Biochemist: The target is a cyclophilin-like domain-containing protein from Sphingomonas oleivorans, with this sequence: MTMNIIVDGTPVKAVLEDNPTSRDFVALLPMTVQFEDFAGREKISHLAPRRLSTEGRTTDYAANVWDITYYVPWGNIAIFYKGYEPSRDLIKMGRIVSGQQALMRSGSFSARIERAD

The starting minibinder is: MTKEERRELHKIMLEALKEYKEIEEKKENDDNYKQLRPKMTPKSMIKYIARQLKENEPEESEEKIIELAEEFFNTKSKEALEELIKEVEEYLKQ

The predicted pose of the binder on its target:
Amino acid sequence: MTMNIIVDGTPVKAVLEDNPTSRDFVALLPMTVQFEDFAGREKISHLAPRRLSTEGRTTDYAANVWDITYYVPWGNIAIFYKGYEPSRDLIKMGRIVSGQQALMRSGSFSARIERAD
Amino acid sequence: MTKEERRELHKIMLEALKEYKEIEEKKENDDNYKQLRPKMTPKSMIKYIARQLKENEPEESEEKIIELAEEFFNTKSKEALEELIKEVEEYLKQ
């Protein structure tokens, strides 16, 4: 599964894992979301009150740079641009494969997310 | 906004508030806490939820919660945090 995150007309390409969380997310597309910087390590987008499946939640996982993740306690998308320690609260949804510099904007910004496949 | 969606927002707010409280207590008790990566600071989520409730015709029972959330953002006081937790817990008992 692939998707585009479009920031001011610039596509950011992502490849998604084939798991229950990613499938639930793809079923919401296309959608417009707001991103904001969080802790100087990640870009987050709130989905609450909507929740994605956590059925595939398994083990501690350390987010790699440009991983796309779901943070279970708050139900938000988190895209890491710095690494993170192992956590049972994160589910890997996929990763950015190109165009990631478009996400490195200051402040909050809007993005359109669409299926690419 | 449905009743179920409102309850979900309050459940998430409570989780974020408790996480914030836990983080602050660890900072008070451990000068080396900085070496732990924060598990996301919860203020963004609390602010997001308060705005969602405020913009979507808040129920009478939510008005105090929104007020306390705004007080917490402005003062960061431990008293505002504790009162907010209490009010959200009471909401969720209903």
């Amino acid at each position: 599964m692939t998707m585009n995150i479009i920031v001011d007309g610039t596509p950011v390409k992502a490849v998604l894992e084939d798991n229950p969380t990613s499938r639930d997310f793809v079923a919401l597309l296309p959608m417009t979301v707001q991103f904001e910087d969080f802790a100087g390590r990640e870009k987050i987008s709130h989905l609450a009150p909507r929740r994605l499946s956590t059925e595939g939640r398994t083990t501690d996982y350390a987010a790699n740079v440009w991983d796309i993740t779901y943070y279970v306690p708050w139900g938000n998308i988190a895209i890491f641009y710095k690494g993170y320690e192992p956590s049972r609260d994160l589910i890997k949804m996929g990763r950015i494969v190109s165009g990631q510099q478009a996400l490195m904007r200051s402040g909050s910004f809007s993005a359109r997310i669409e299926r690419a496949d | 906004m449905t009743k179920e969606e409102r309850r979900e927002l309050h459940k998430i707010m409570l989780e974020a508030l408790k996480e914030y409280k836990e983080i602050e207590e660890k900072k008070e008790n451990d000068d080396n806490y900085k070496q732990l990566r924060p598990k996301m600071t919860p203020k963004s989520m609390i602010k997001y939820i308060a705005r969602q409730l405020k913009e979507n015709e808040p129920e009478e029972s939510e008005e105090k919660i929104i007020e306390l959330a705004e007080e917490f953002f402005n003062t960061k006081s431990k008293e505002a945090l504790e009162e907010l937790i209490k009010e959200v817990e009471e909401y969720l008992k209903q």

Where do they meet?

Structural biologist: Binder helix 1 lies along the target's loop residues A48, P49 and W74. Helix 2 also reaches W74 and the loop residue H46, and crosses strands carrying E36, F38 and E42. All structures and effects here are computer predictions, with no binding measurements behind them.

Biochemist: Each mutant is built on and compared with the reference, the best design so far. What does M45->L do, in binder helix 2?

Structural biologist: It is predicted to improve binding greatly and becomes the reference. Leucine rests against the target's H46 and W74, as methionine does. Its branched, less flexible side chain may fit those rings better, though the contacts alone don't explain the gain. Binder R37 even loses its salt bridge to target E42.

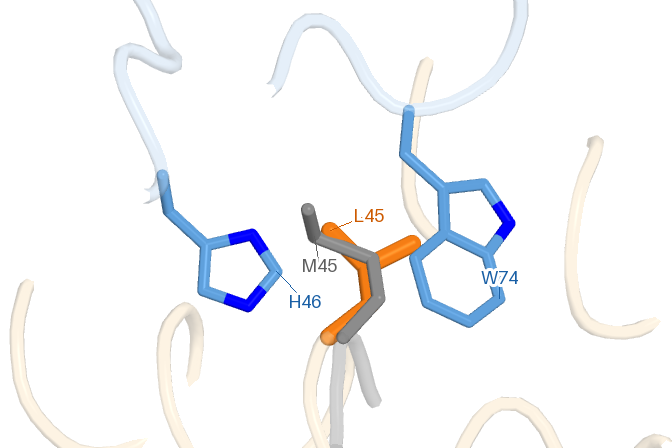
M45->L beside target H46 and W74, with the old side chain gray, the new one orange and target residues blue. The close-ups each come from a single predicted structure, whose polar contacts are dashed; only those that persist from model to model count as bonds in the text.

Biochemist: And L9->V/P42->E, in helices 1 and 2?

Structural biologist: Predicted affinity is far lower. In the reference, L9 lies against target A48 and P49, while P42 grazes target W74. The mutant cannot be placed reliably, so its contacts are unknown. Either the shorter valine or the new charge could be responsible.

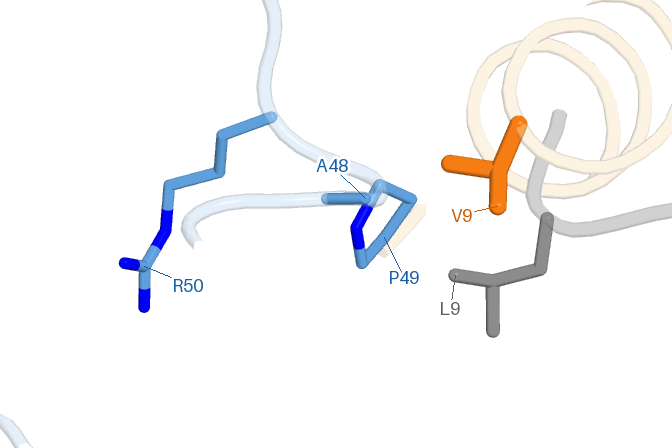
L9->V near target A48, P49 and R50, with the mutant overlaid on the reference pose.

Biochemist: What about E4->K, early in helix 1?

Structural biologist: This is predicted to impair binding. Neither side chain keeps contact with the target, but binder E8 stops packing against target R51, and binder I12 leaves target W74. The charge reversal may act indirectly, through how the helix sits.

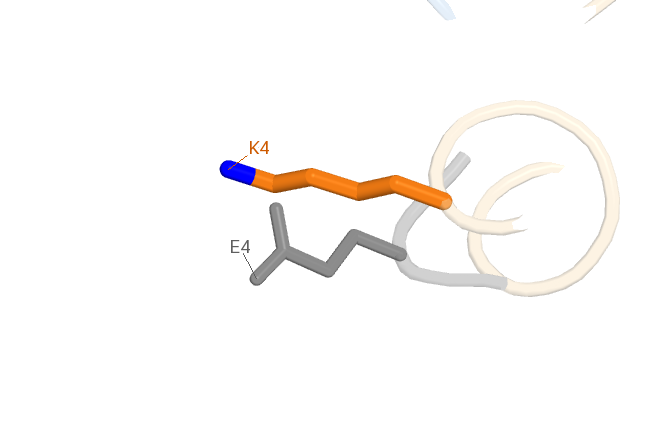
E4->K, with no target residue close enough to draw.

Biochemist: Further along that helix, E8->K/I12->A?

Structural biologist: Predicted affinity drops sharply. E8 lies against target P49 and forms a salt bridge with target R51, whereas lysine only brushes P49 and carries the same charge as R51. Alanine loses I12's contact with target W74. Both losses are plausible causes, and this mutant cannot separate them.

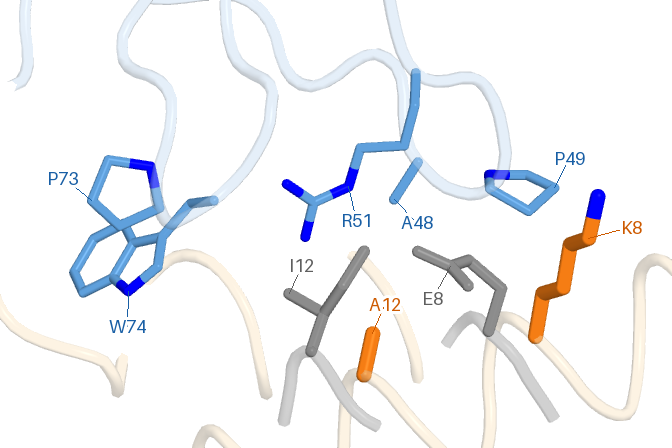
E8->K/I12->A near target P49, R51 and W74.

Biochemist: How does E5->D fare, also in helix 1?

Structural biologist: Predicted binding is essentially unchanged, so the reference stays. Aspartate keeps both the negative charge and the contact with target P49, suggesting that glutamate's extra length is dispensable.

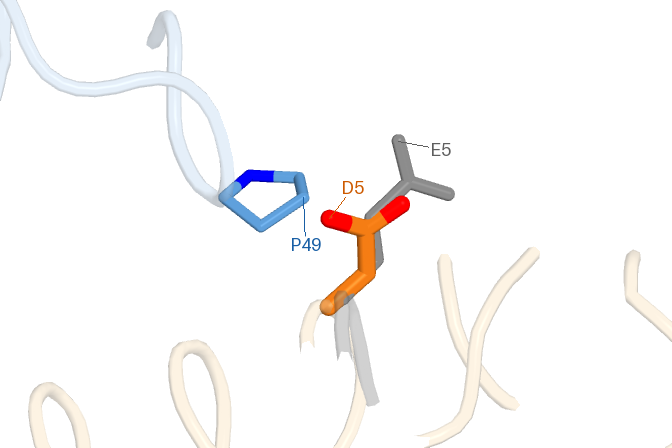
E5->D beside target P49.

Biochemist: What happens with E15->A/P42->A, one in each of those helices?

Structural biologist: Predicted affinity is higher, and this becomes the reference. E15 has no lasting target contact, but A15 settles against target W74. Position 42 only skims that ring, before and after. The binder also repositions: A16 and E19 gain contact with W74, I12 moves from W74 to target P49, and E8 loses its salt bridge to target R51.

A small nonpolar residue may let helix 1 approach the tryptophan, and removing proline may steady helix 2. Neither replacement can be credited alone.

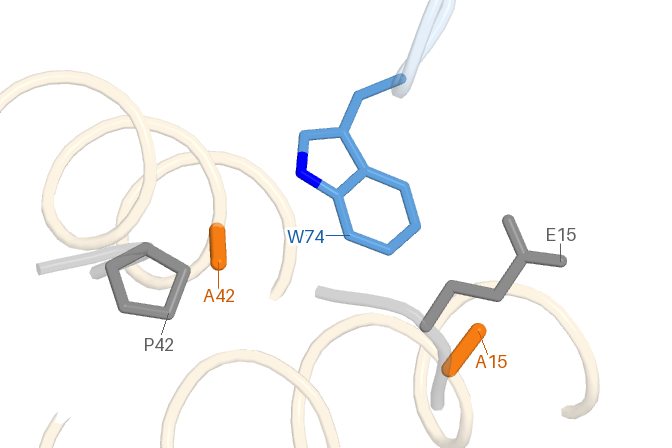
E15->A/P42->A beside target W74.

Biochemist: And E63->K, in helix 3?

Structural biologist: It makes no appreciable difference to predicted affinity and isn't kept. Neither residue engages the target, which probably explains why reversing the charge is tolerated here.

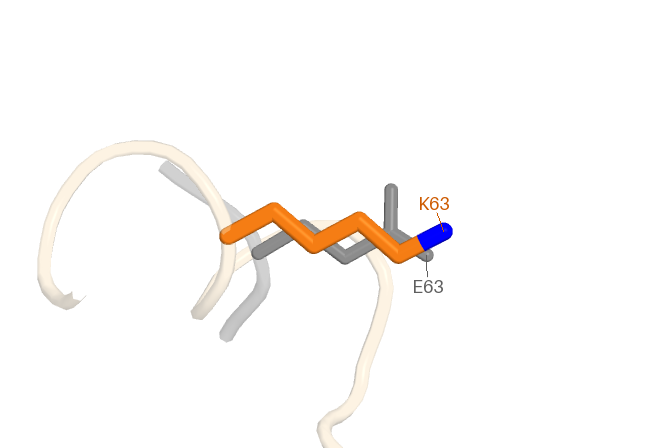
E63->K, with no target residue within drawing range.

Biochemist: Back in helix 2, what does T41->A do?

Structural biologist: Alanine is predicted to improve binding, giving a new reference. Threonine touches target Y71 and W74, while alanine keeps only Y71. Binder R37 gains contact with target F38, though binder Y33 stops packing against target E42. Alanine favors helices and takes less room, so it may seat helix 2 more comfortably among these rings.

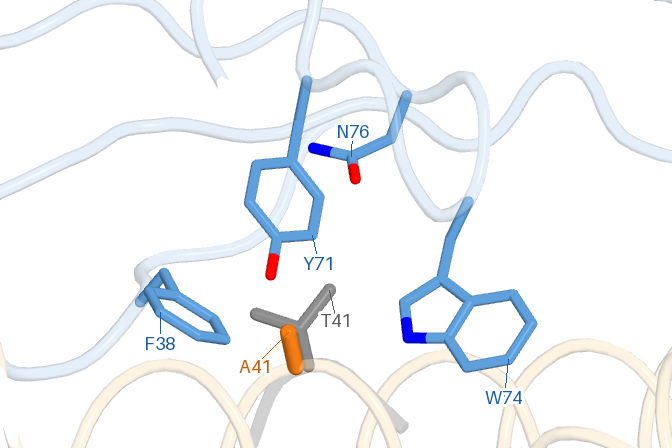
T41->A among target F38, Y71, W74 and N76.

Biochemist: What about E19->K in helix 1 together with M40->L in helix 2?

Structural biologist: Predicted affinity holds about level, and the reference stands. Lysine lies against target W74 as glutamate does, perhaps because both have a hydrocarbon stem. M40 touches target F38 and A39, and leucine retains F38.

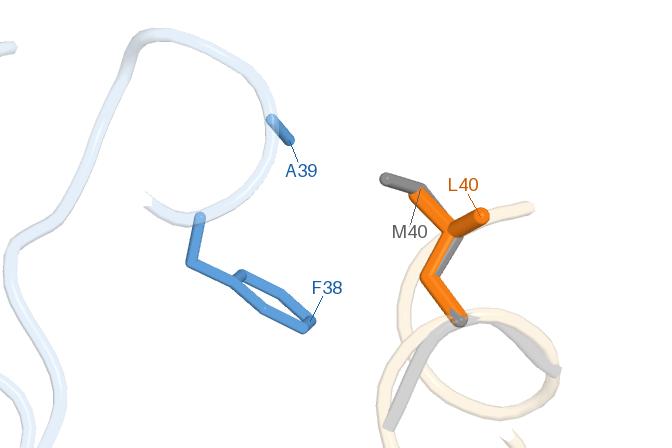
M40->L beside target F38 and A39.

Biochemist: And E71->V, in binder helix 3?

Structural biologist: No real change in binding is predicted, so it is set aside. Neither the acid nor the nonpolar valine has a persistent partner on the target.

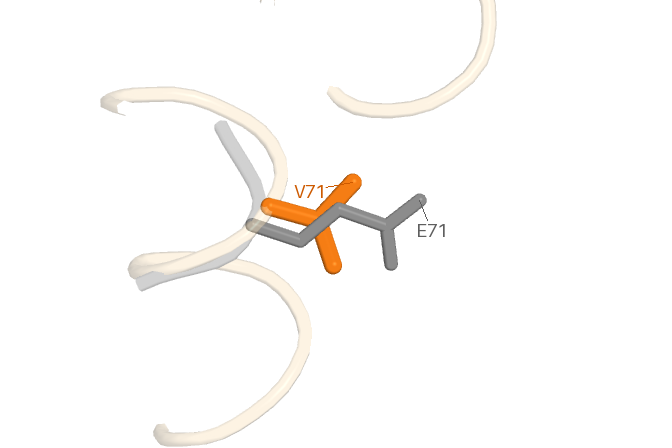
E71->V, with no target residue near enough to show.

Biochemist: How about E59->S, in a binder loop?

Structural biologist: Predicted affinity stays about the same, as does the reference. This position makes no sustained target contact with either residue, so its charge seems to matter little.

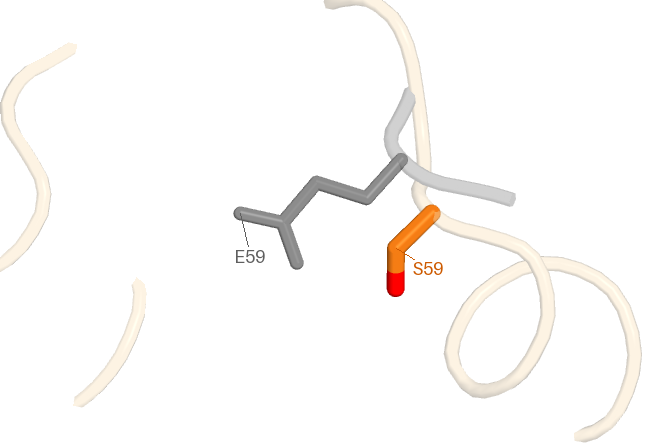
E59->S, with no target residue close enough to appear.

Biochemist: What does M40->L do alone?

Structural biologist: It is neutral for predicted binding and isn't adopted. Leucine again keeps target F38 and gives up A39, suggesting that the A39 contact is expendable. It also suggests that E19->K was not masking a gain or loss in the earlier pair.

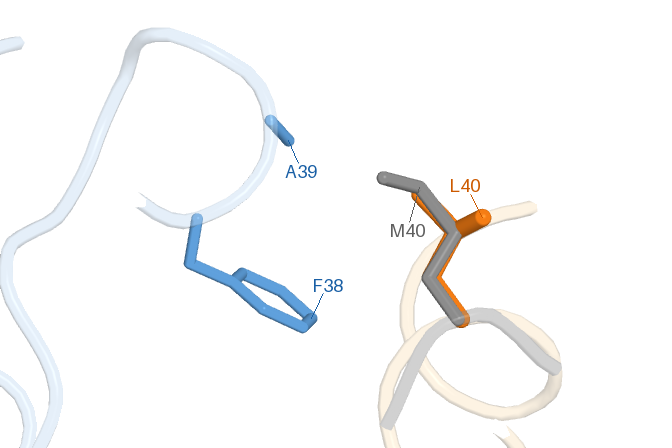
M40->L alone, next to target F38 and A39.

Biochemist: And M40->G?

Structural biologist: Glycine is predicted to impair binding severely. It leaves target A39 and hardly reaches F38. Binder S44 also loses F38, and binder K34 loses both its contact with target Y84 and its hydrogen bond to the backbone of target P86. Since leucine is tolerated, the position probably needs nonpolar bulk against F38, although glycine may also loosen the helix.

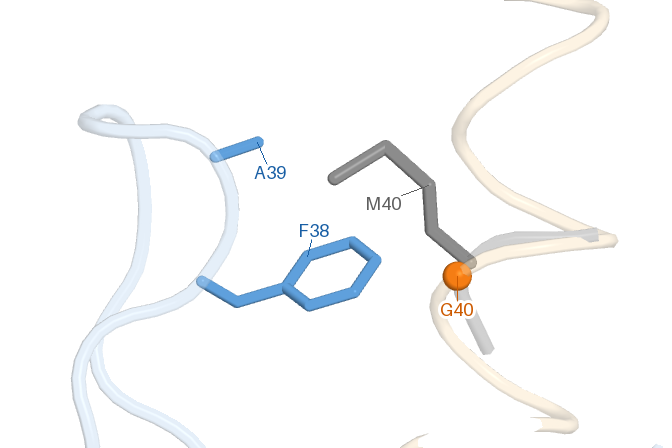
M40->G near target F38 and A39.

Biochemist: One helical turn along, S44->R?

Structural biologist: Predicted affinity is lower. Serine hydrogen-bonds to target E36 and H46 and touches F38. Arginine keeps F38, forms a salt bridge with E36 and hydrogen-bonds to the backbone of target D37, but loses the bond to H46. The short hydroxyl side chain apparently suits this spot better than a long, charged one.

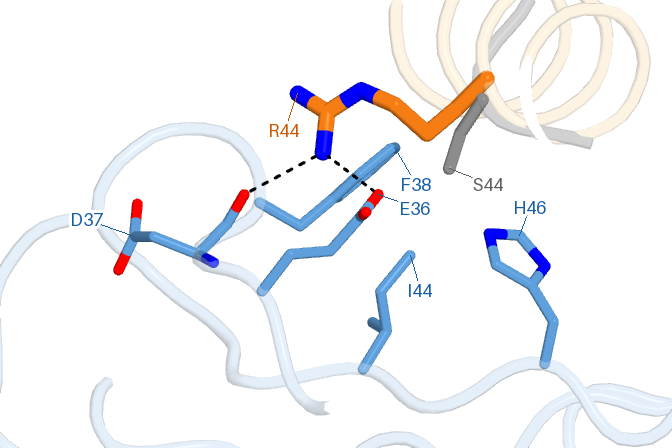
S44->R among target E36, D37, F38 and H46.

Biochemist: What happens with A41->Y, in the same helix?

Structural biologist: A large loss of affinity is predicted. Alanine touches only target Y71, whereas tyrosine also reaches target F38, I44, W74 and N76 and hydrogen-bonds to target E42. Yet binder K34 loses target Y84 and P86, and binder S44 loses F38. The ring may wedge the helix out of place, which fits alanine also outperforming threonine.

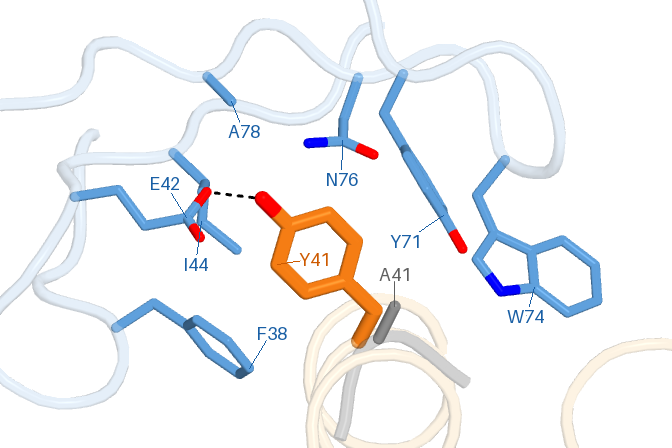
A41->Y among target F38, E42, I44, Y71, W74 and N76.

Biochemist: And Y48->L, further along helix 2?

Structural biologist: That is predicted to impair binding greatly. Tyrosine lies against target H46 and A48 and hydrogen-bonds to the A48 backbone. Leucine retains only H46. Helix 1 suffers too: binder E5 and E8 lose target P49, and binder L9 loses target A48. Tyrosine's reach and hydroxyl probably help hold both helices against this loop.

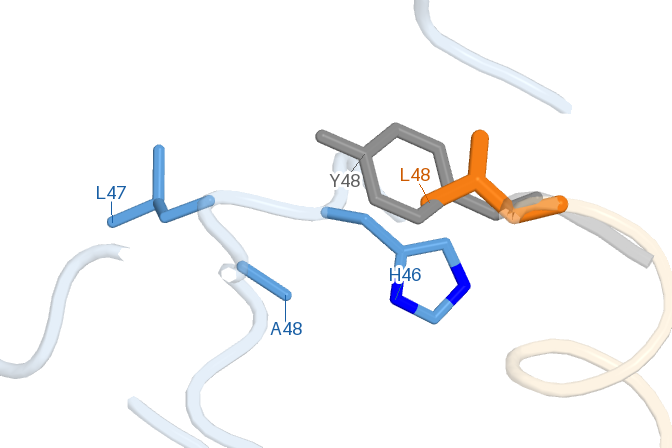
Y48->L beside target H46, L47 and A48.

Biochemist: Which design comes out best overall?

Structural biologist: The one carrying E15->A/T41->A/P42->A/M45->L. Its predicted affinity is far higher than the starting design's, and its interface is modelled with confidence. Its sequence is: MTKEERRELHKIMLAALKEYKEIEEKKENDDNYKQLRPKMAAKSLIKYIARQLKENEPEESEEKIIELAEEFFNTKSKEALEELIKEVEEYLKQ

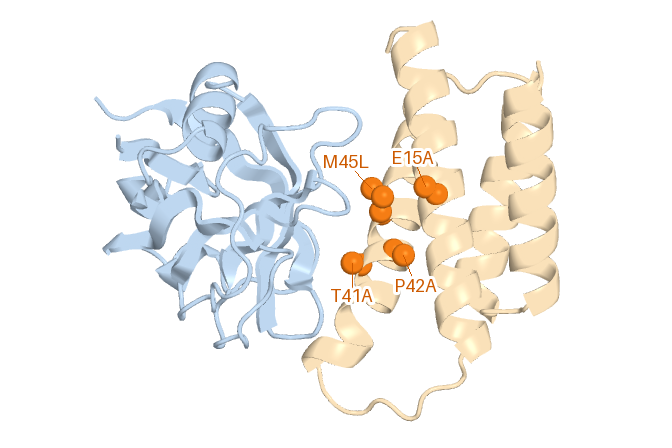
The final complex, with the target pale blue, the binder pale orange and side chains that differ from the start as orange spheres.

Biochemist: So what does this target want from a binder?

Structural biologist: On helix 2, the predictions favor leucine at 45 against target H46 and W74, and tyrosine at 48 bonding to the target's A48 backbone. They favor methionine or leucine at 40 against target F38, alanine at 41 beside target Y71, and serine at 44 linking target E36 and H46. Binder Y33, K34 and R37 extend the interface to target E42 and Y84, though no replacement tests them.

On helix 1, the favored design sets L9 and I12 against the target's A48 and P49 loop, and A15 and A16 against W74. The alanines at 15 and 42 are supported only as a pair. Binder positions 59, 63 and 71 tolerate the replacements tried.

The predictions argue against glycine at 40, tyrosine at 41, arginine at 44, leucine at 48 and lysine at 4, as well as the pairs L9->V/P42->E and E8->K/I12->A. Overall, they favor side chains sized to fit among the target's rings, even where a larger one would touch more of the surface.